Designing a nanobody against a Paenibacillus HTH LytTR-type domain-containing protein

Target: MSYLSVTGNADGSAGIITVDFQDILFLKSNTNESQSILVHTRGGIYYIMGLLRYWVKALNSSGCHFSIVDRGTAVNIDNVARLDRGFKVAYFNNPSDPSSQNCTIAYHRYRLVEKELTMINPDIVIG

Starting nanobody: QVKLQQSGGGLVQPGGSLRLSCAASESVFSNDAMGWYRQAPGNQRELVATILSSRVTDYADSVKGRFTISRDNAKNTVYLQMNNLEPGDTAVYYCNLDDDGDPYVDNNYWGQGTQVTVSS

A model of the two together, with the target as the first chain:
């Protein structure tokens, strides 16, 4: 089992917890704090420090399937449930809150993103 | 910060072939998209082909079946094989690297441009 150490707030003062890789839905750069990344998980939103590309490389080198889909956003492909072609939005497998977290996909990358995601996760529903 | 050095191009007759290369000065890895755009005089720059590090590709309709994009991740180089060239393919071709989407980093890097001329 592989885990990521995260913090409960952006400056680290809320302390460290661990999150299972399979519980991570997507990563989003924190526009309010330089080199801070929001870790969107089934259990809540947590924080890590650094650049999105660094963490995507680290997670993928550790057996995950993350892809950057929009500026400052990377999805865990294994957890994507549906791609909405009209709004260019990814929805995730989160049984406890199936509609609460989603992320946008850059319009100019949408065709590439759909191809890549569906190649890696053929269970994704298009619609 | 990243520099893209293009090579290839030139003058070719209709039906001929050319291969373009674009080498990045640094390791461009993982989720970066690399690709080719072209611009003919008086026209807007248009997408020709893109490729992800996963090697998923996309092409403009006008070049499908004739052009092939590929990448060598070990050499940080992307290639465009252009076959069965037509006069309408005449343009300056630009290599592009779309960064990994960090808001603190420049969005895009562009090569210097390579002229391709298809003339009878």
């Amino acid at each position: 089992m592989s885990y990521l150490s995260v913090t409960g707030n952006a400056d680290g003062s809320a302390g460290i917890i661990t999150v299972d890789f399979q519980d991570i839905l997507f990563l989003k750069s924190n526009t309010n704090e330089s080199q801070s990344i929001l870790v969107h998980t089934r259990g809540g939103i947590y924080y890590i420090m650094g650049l999105l590309r660094y963490w995507v490389k680290a997670l993928n080198s550790s057996g995950c399937h993350f892809s950057i889909v929009d500026r400052g956003t990377a999805v865990n492909i294994d957890n994507v449930a549906r791609l909405d072609r009209g709004f260019k939005v990814a929805y995730f497998n989160n049984p406890s809150d199936p509609s609460s977290q989603n992320c946008t996909i850059a319009y100019h990358r949408y065709r590439l993103v759909e191809k890549e995601l569906t190649m890696i996760n053929p269970d994704i529903v298009i619609g | 910060q990243v520099k893209l050095q293009q090579s290839g191009g030139g003058l070719v007759q209709p039906g001929g072939s050319l291969r373009l290369s674009c080498a990045a000065s640094e390791s461009v890895f993982s989720n970066d998209a690399m690709g080719w755009y072209r611009q003919a005089p008086g026209n807007q720059r248009e997408l020709v082909a893109t490729i992800l590090s996963s090697r998923v590709t996309d092409y403009a309709d006008s070049v499908k079946g004739r052009f092939t994009i590929s990448r060598d991740n070990a050499k940080n180089t992307v290639y465009l094989q252009m076959n069965n060239l037509e006069p309408g393919d005449t343009a300056v071709y630009y290599c592009n690297l779309d960064d990994d989407g960090d808001p603190y980093v420049d969005n895009n890097y562009w090569g210097q441009g390579t002229q391709v001329t298809v003339s009878s």

The target site combines helical residues (L52, R53, V56 and a stretch from H108 to M119), strand residues (S29, I68, D70) and loop residues such as T31, R71 and G72. It mixes positive charges with hydrophobic side chains.

All structures and outcomes here are computed, and none has been confirmed by experiment. Numbering is sequential along each chain rather than by an antibody scheme. Substitutions are always in the binder, and each variant is compared with the parent, the best design so far.

1. Q: Would D100Y+G101F outcompete the starting design for the target? A: Yes, by a large predicted margin. In CDR3, D100 only grazes the target, whereas Y100 lies against target I68, D70, R71, A106, H108 and R109. It hydrogen-bonds to H108 and takes over G101's backbone bond to target G72. F101 settles among target L52, R53, V56 and I68. The added burial probably outweighs the loss of binder D98's salt bridge to target R109. This variant becomes the parent.

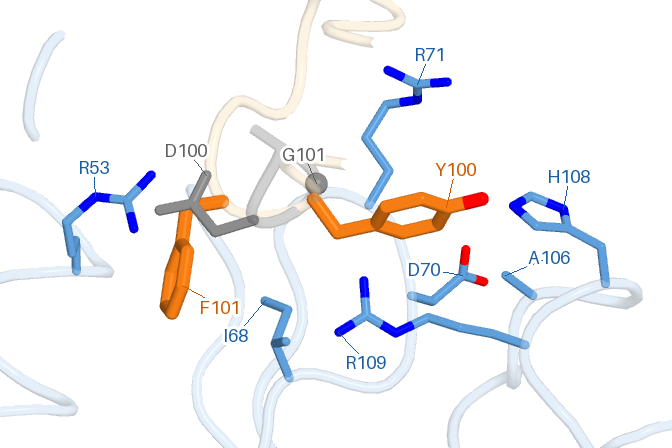
D100Y+G101F near target R53, I68, H108 and R109, with the old binder laid onto the new pose; old side chains are gray, new ones orange and target residues blue. Dashes in these pictures mark polar contacts in a single prediction; the text goes by what most predictions agree on, which may be fewer bonds.

2. Q: True or false: A33L+D98E+Y104F would favor binding. A: True, in the prediction. In CDR1, L33 rests on target R109, which alanine hardly reaches. The longer E98 keeps the hydrogen bond to target H108 and restores the R109 salt bridge. F104 touches target T31 as tyrosine does. Although Y100 loses its H108 hydrogen bond, all three substitutions carry forward.

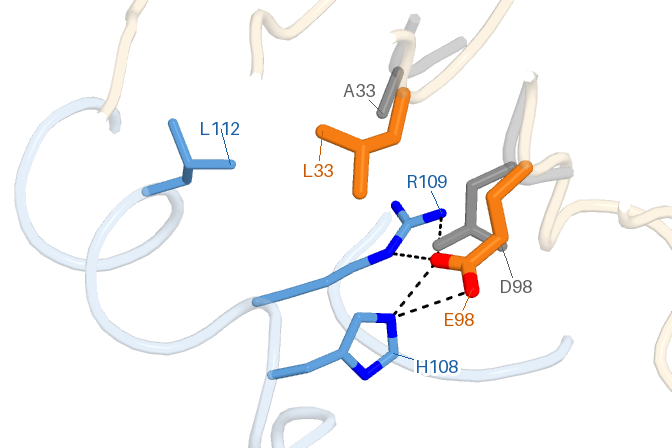
D98E and A33L with target H108, R109 and L112.

3. Q: Should Y100G+P103A+F104L be considered a gain-of-binding variant? A: No, predicted binding is about level, so the parent stays. G100 keeps only the backbone bond to target G72, and A103 loosens from target S29 and G72. Binder L104 and N107 gain hydrogen bonds to target R71, which may compensate. The ring at 100 appears dispensable in this combination.

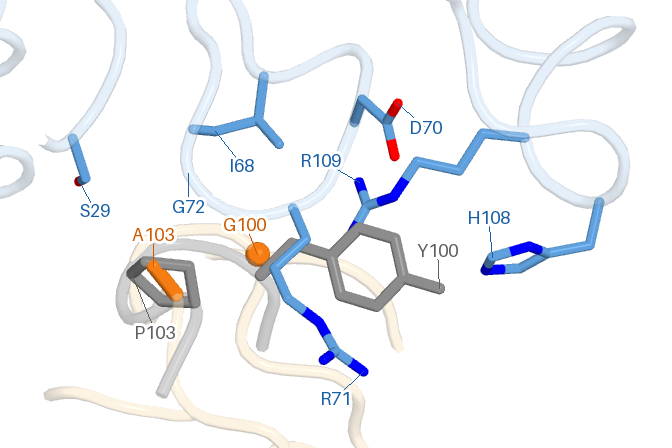
Y100G and P103A with target S29, I68, R71, G72 and R109.

4. Q: True or false: L33S strengthens binding. A: False; modelled binding gets weaker. Serine scarcely reaches target R109, and binder E98 loses its salt bridge there. Leucine may hold the arginine's aliphatic stem in place for that pairing.

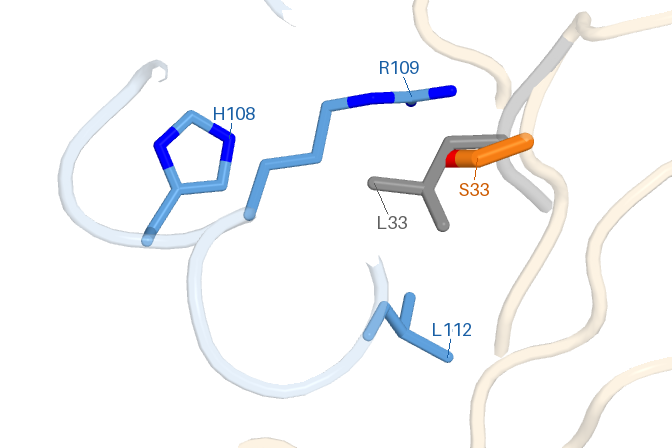
L33S with target H108, R109 and L112.

5. Q: Would F101S outcompete the parent? A: No, it is expected to lose. Serine keeps contact with target R53 but gives up target L52, V56 and I68, presumably leaving that hydrophobic patch uncovered.

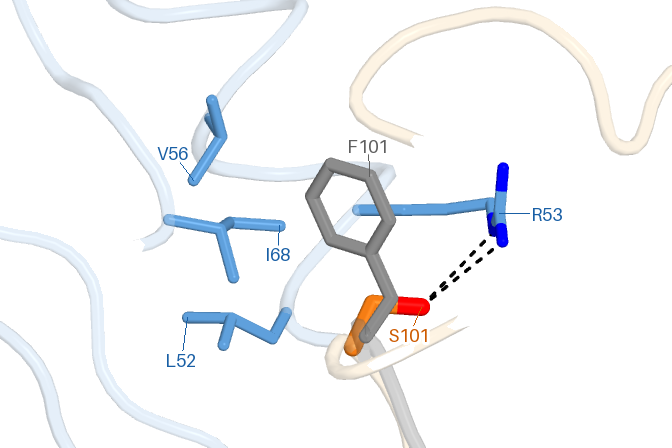
F101S with target L52, R53, V56 and I68.

6. Q: True or false: F101V would favor binding. A: False; it is predicted to disfavor binding. Valine is hydrophobic, yet it too retains only target R53. The patch seems to need reach as well as a nonpolar surface.

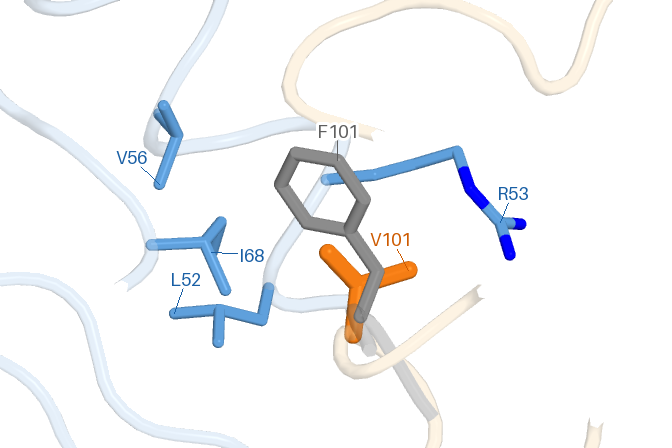
F101V with target L52, R53, V56 and I68.

7. Q: Should D32E+Y59W+P103F count as a gain-of-binding variant? A: No, it loses predicted binding. In CDR1, E32 pairs with target R53 instead of R109. F103 trades target S29 and G72 for T31 and R71, while CDR2 position 59 stays peripheral. The shifted salt bridge or the loss of proline's rigidity could be responsible.

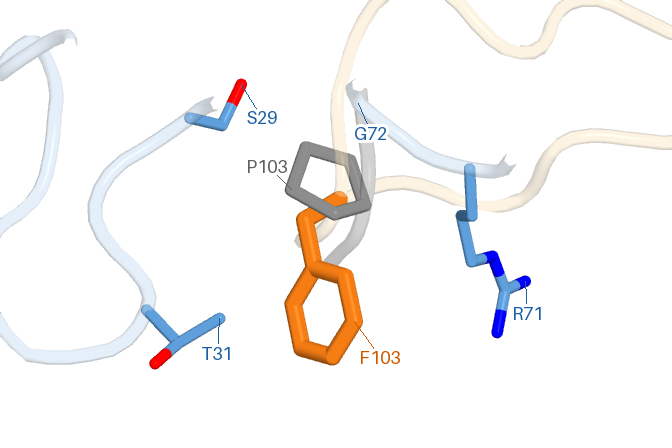
P103F with target S29, T31, R71 and G72.

8. Q: True or false: D58W+Y100Q strengthens binding. A: False; computed binding is far weaker. In CDR2, W58 still touches target L112 but forfeits the salt bridges to R111 and K115. Q100 leaves target A106 and H108 while hydrogen-bonding to R109 and the R71 backbone. Since an earlier variant tolerates glycine at 100, the missing charge at 58 is the likelier cause.

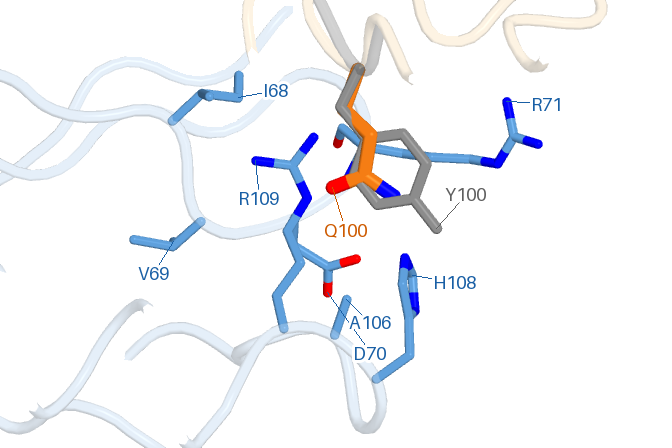
Y100Q with target I68, D70, R71, H108 and R109.

9. Q: Would D32N+V56G+Y100R outcompete the parent? A: No, it is predicted to lose badly. Its placement is too uncertain for new contacts to be read. It removes the acid paired with target R109 and the CDR2 valine touching target K115 and E116. It also adds positive charge to a binder facing a basic surface, so several causes are plausible.

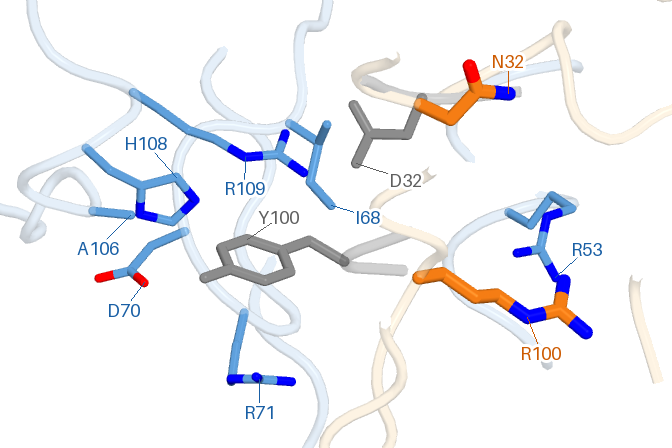
Y100R and D32N near target R53, R71 and R109, with the variant laid onto the parent's pose.

10. Q: True or false: Y59N+F101L would favor binding. A: False; the prediction is weaker binding. Position 59 only brushes target R111 either way. L101 reaches target R53 and I68 but misses target L52 and V56, again suggesting incomplete coverage of the patch.

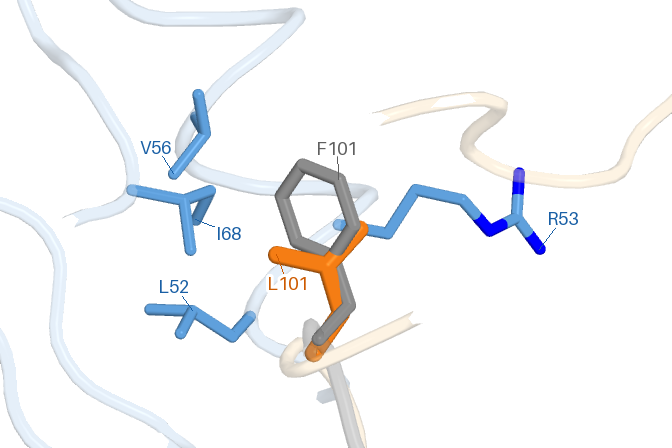
F101L with target L52, R53, V56 and I68.

11. Q: Should T50H be considered a gain-of-binding variant? A: Yes, it gains predicted binding. In the parent, this CDR2 threonine hardly meets target L112. The larger histidine lies against it, probably filling a gap. T50H joins the parent.

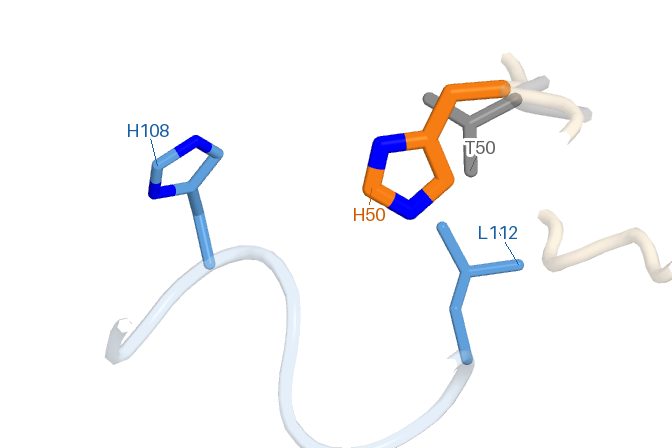
T50H with target H108 and L112.

12. Q: True or false: F29Y+N31Q+F101E strengthens binding. A: False; modelled binding weakens. In CDR1, Y29 loses a backbone bond to target R53, while Q31 gains hydrogen bonds to target F66, S67 and R109. E101 bonds to the backbone of target L52 and R53 but abandons target V56 and I68. Binder D32's salt bridge also disappears. The new polar contacts apparently cannot repay these losses.

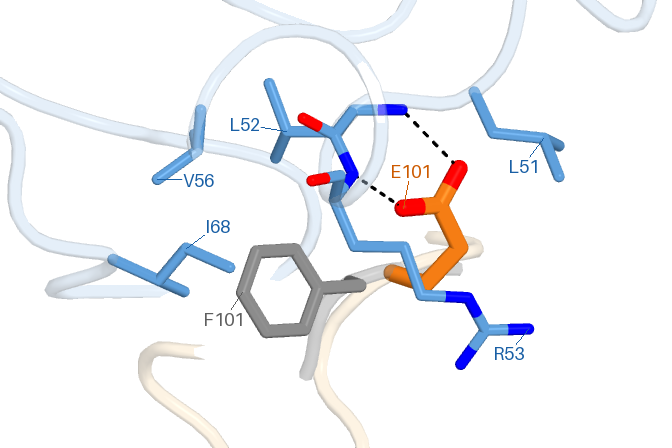
F101E with target L51, L52, R53, V56 and I68.

13. Q: Would D58L outcompete the parent? A: No, it is expected to lose. Leucine still touches target R111 and L112 but cannot form salt bridges with R111 and K115. This lone substitution points to the value of negative charge here.

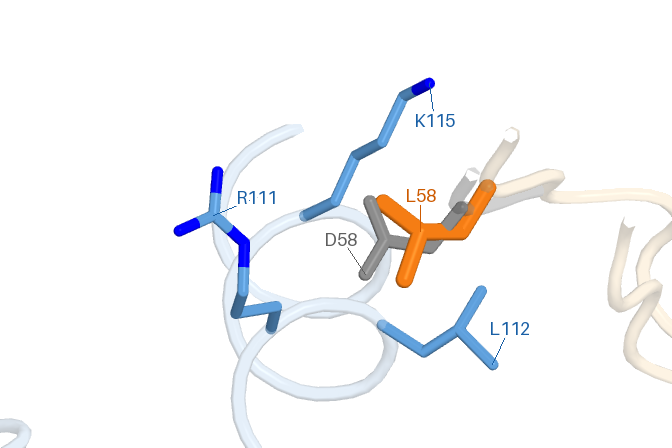
D58L with target R111, L112 and K115.

14. Q: True or false: E98I+F101I would favor binding. A: False; predicted binding falls sharply. I98 makes no lasting contact, surrendering the bonds to target H108 and R109, and binder D32 also loses its R109 salt bridge. I101 covers most of the patch but misses target V56. Both substitutions may contribute.

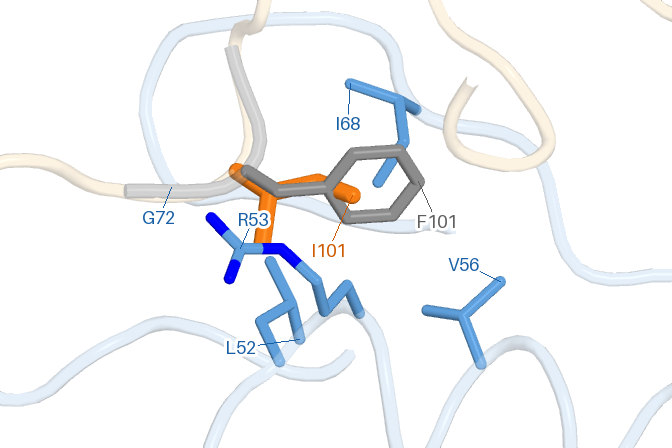
F101I with target L52, R53, V56, I68 and G72.

15. Q: Should L33I+V56L+F104L count as a gain-of-binding variant? A: No, the computed loss is large. I33 keeps target R109 and adds L112. Binder L56 shifts from target L112 toward M119, binder S54 loses its hydrogen bond to target E116, and L104 lets go of target S34. CDR2 may fit less well, but these modest changes do not explain so large a drop.

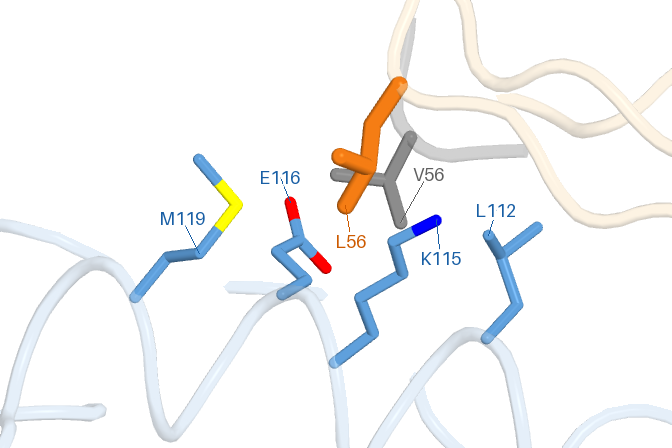
V56L with target L112, K115, E116 and M119.

16. Q: True or false: V56G+P103L strengthens binding. A: False; predicted binding is much weaker. Binder G56 loses its hold on target L112, K115 and E116, and nearby binder D58 loses its K115 salt bridge. L103 keeps proline's contacts and adds target R71, so the missing valine is the stronger suspect.

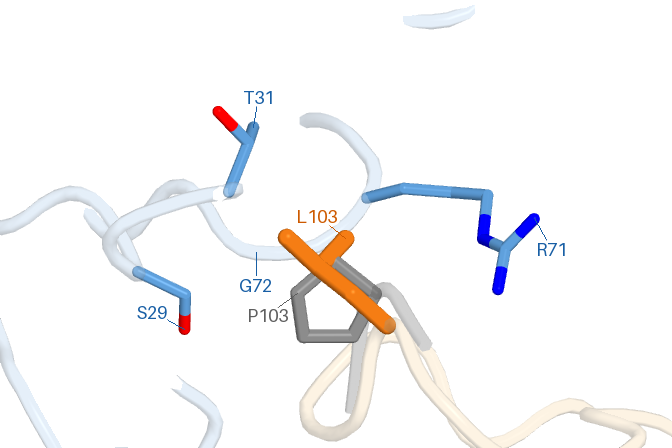
P103L with target S29, T31, R71 and G72.

The best design is variant 11, which carries A33L+T50H+D98E+D100Y+G101F+Y104F. It has a confidently modelled interface and is predicted to bind far better than the start.

Final nanobody: QVKLQQSGGGLVQPGGSLRLSCAASESVFSNDLMGWYRQAPGNQRELVAHILSSRVTDYADSVKGRFTISRDNAKNTVYLQMNNLEPGDTAVYYCNLEDYFDPFVDNNYWGQGTQVTVSS

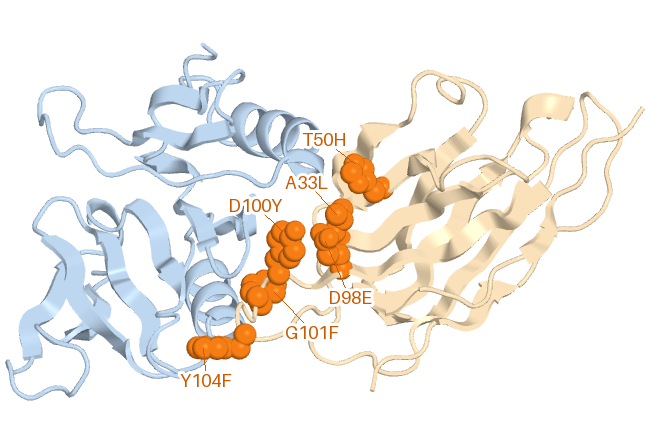
The final complex, with the target pale blue, the binder pale orange and side chains that differ from the start as orange spheres.

The predictions favor a large hydrophobic side chain at binder 101, where only phenylalanine, of those tried, spans target L52, R53, V56 and I68. They favor leucine at 33 against target R109 and histidine at 50 against target L112. They also favor acids facing the target's basic residues: most clearly D58 for R111 and K115 and, on evidence from combined substitutions, D32 and E98 for R109.

Binder Y100 makes broad contact, but its ring is not shown to be essential. Binder V56 and P103 look worth keeping, though neither is tested alone. The changes to avoid are shrinking 33 or 101, neutralizing the interface acids and, more tentatively, altering 56 or adding positive charge.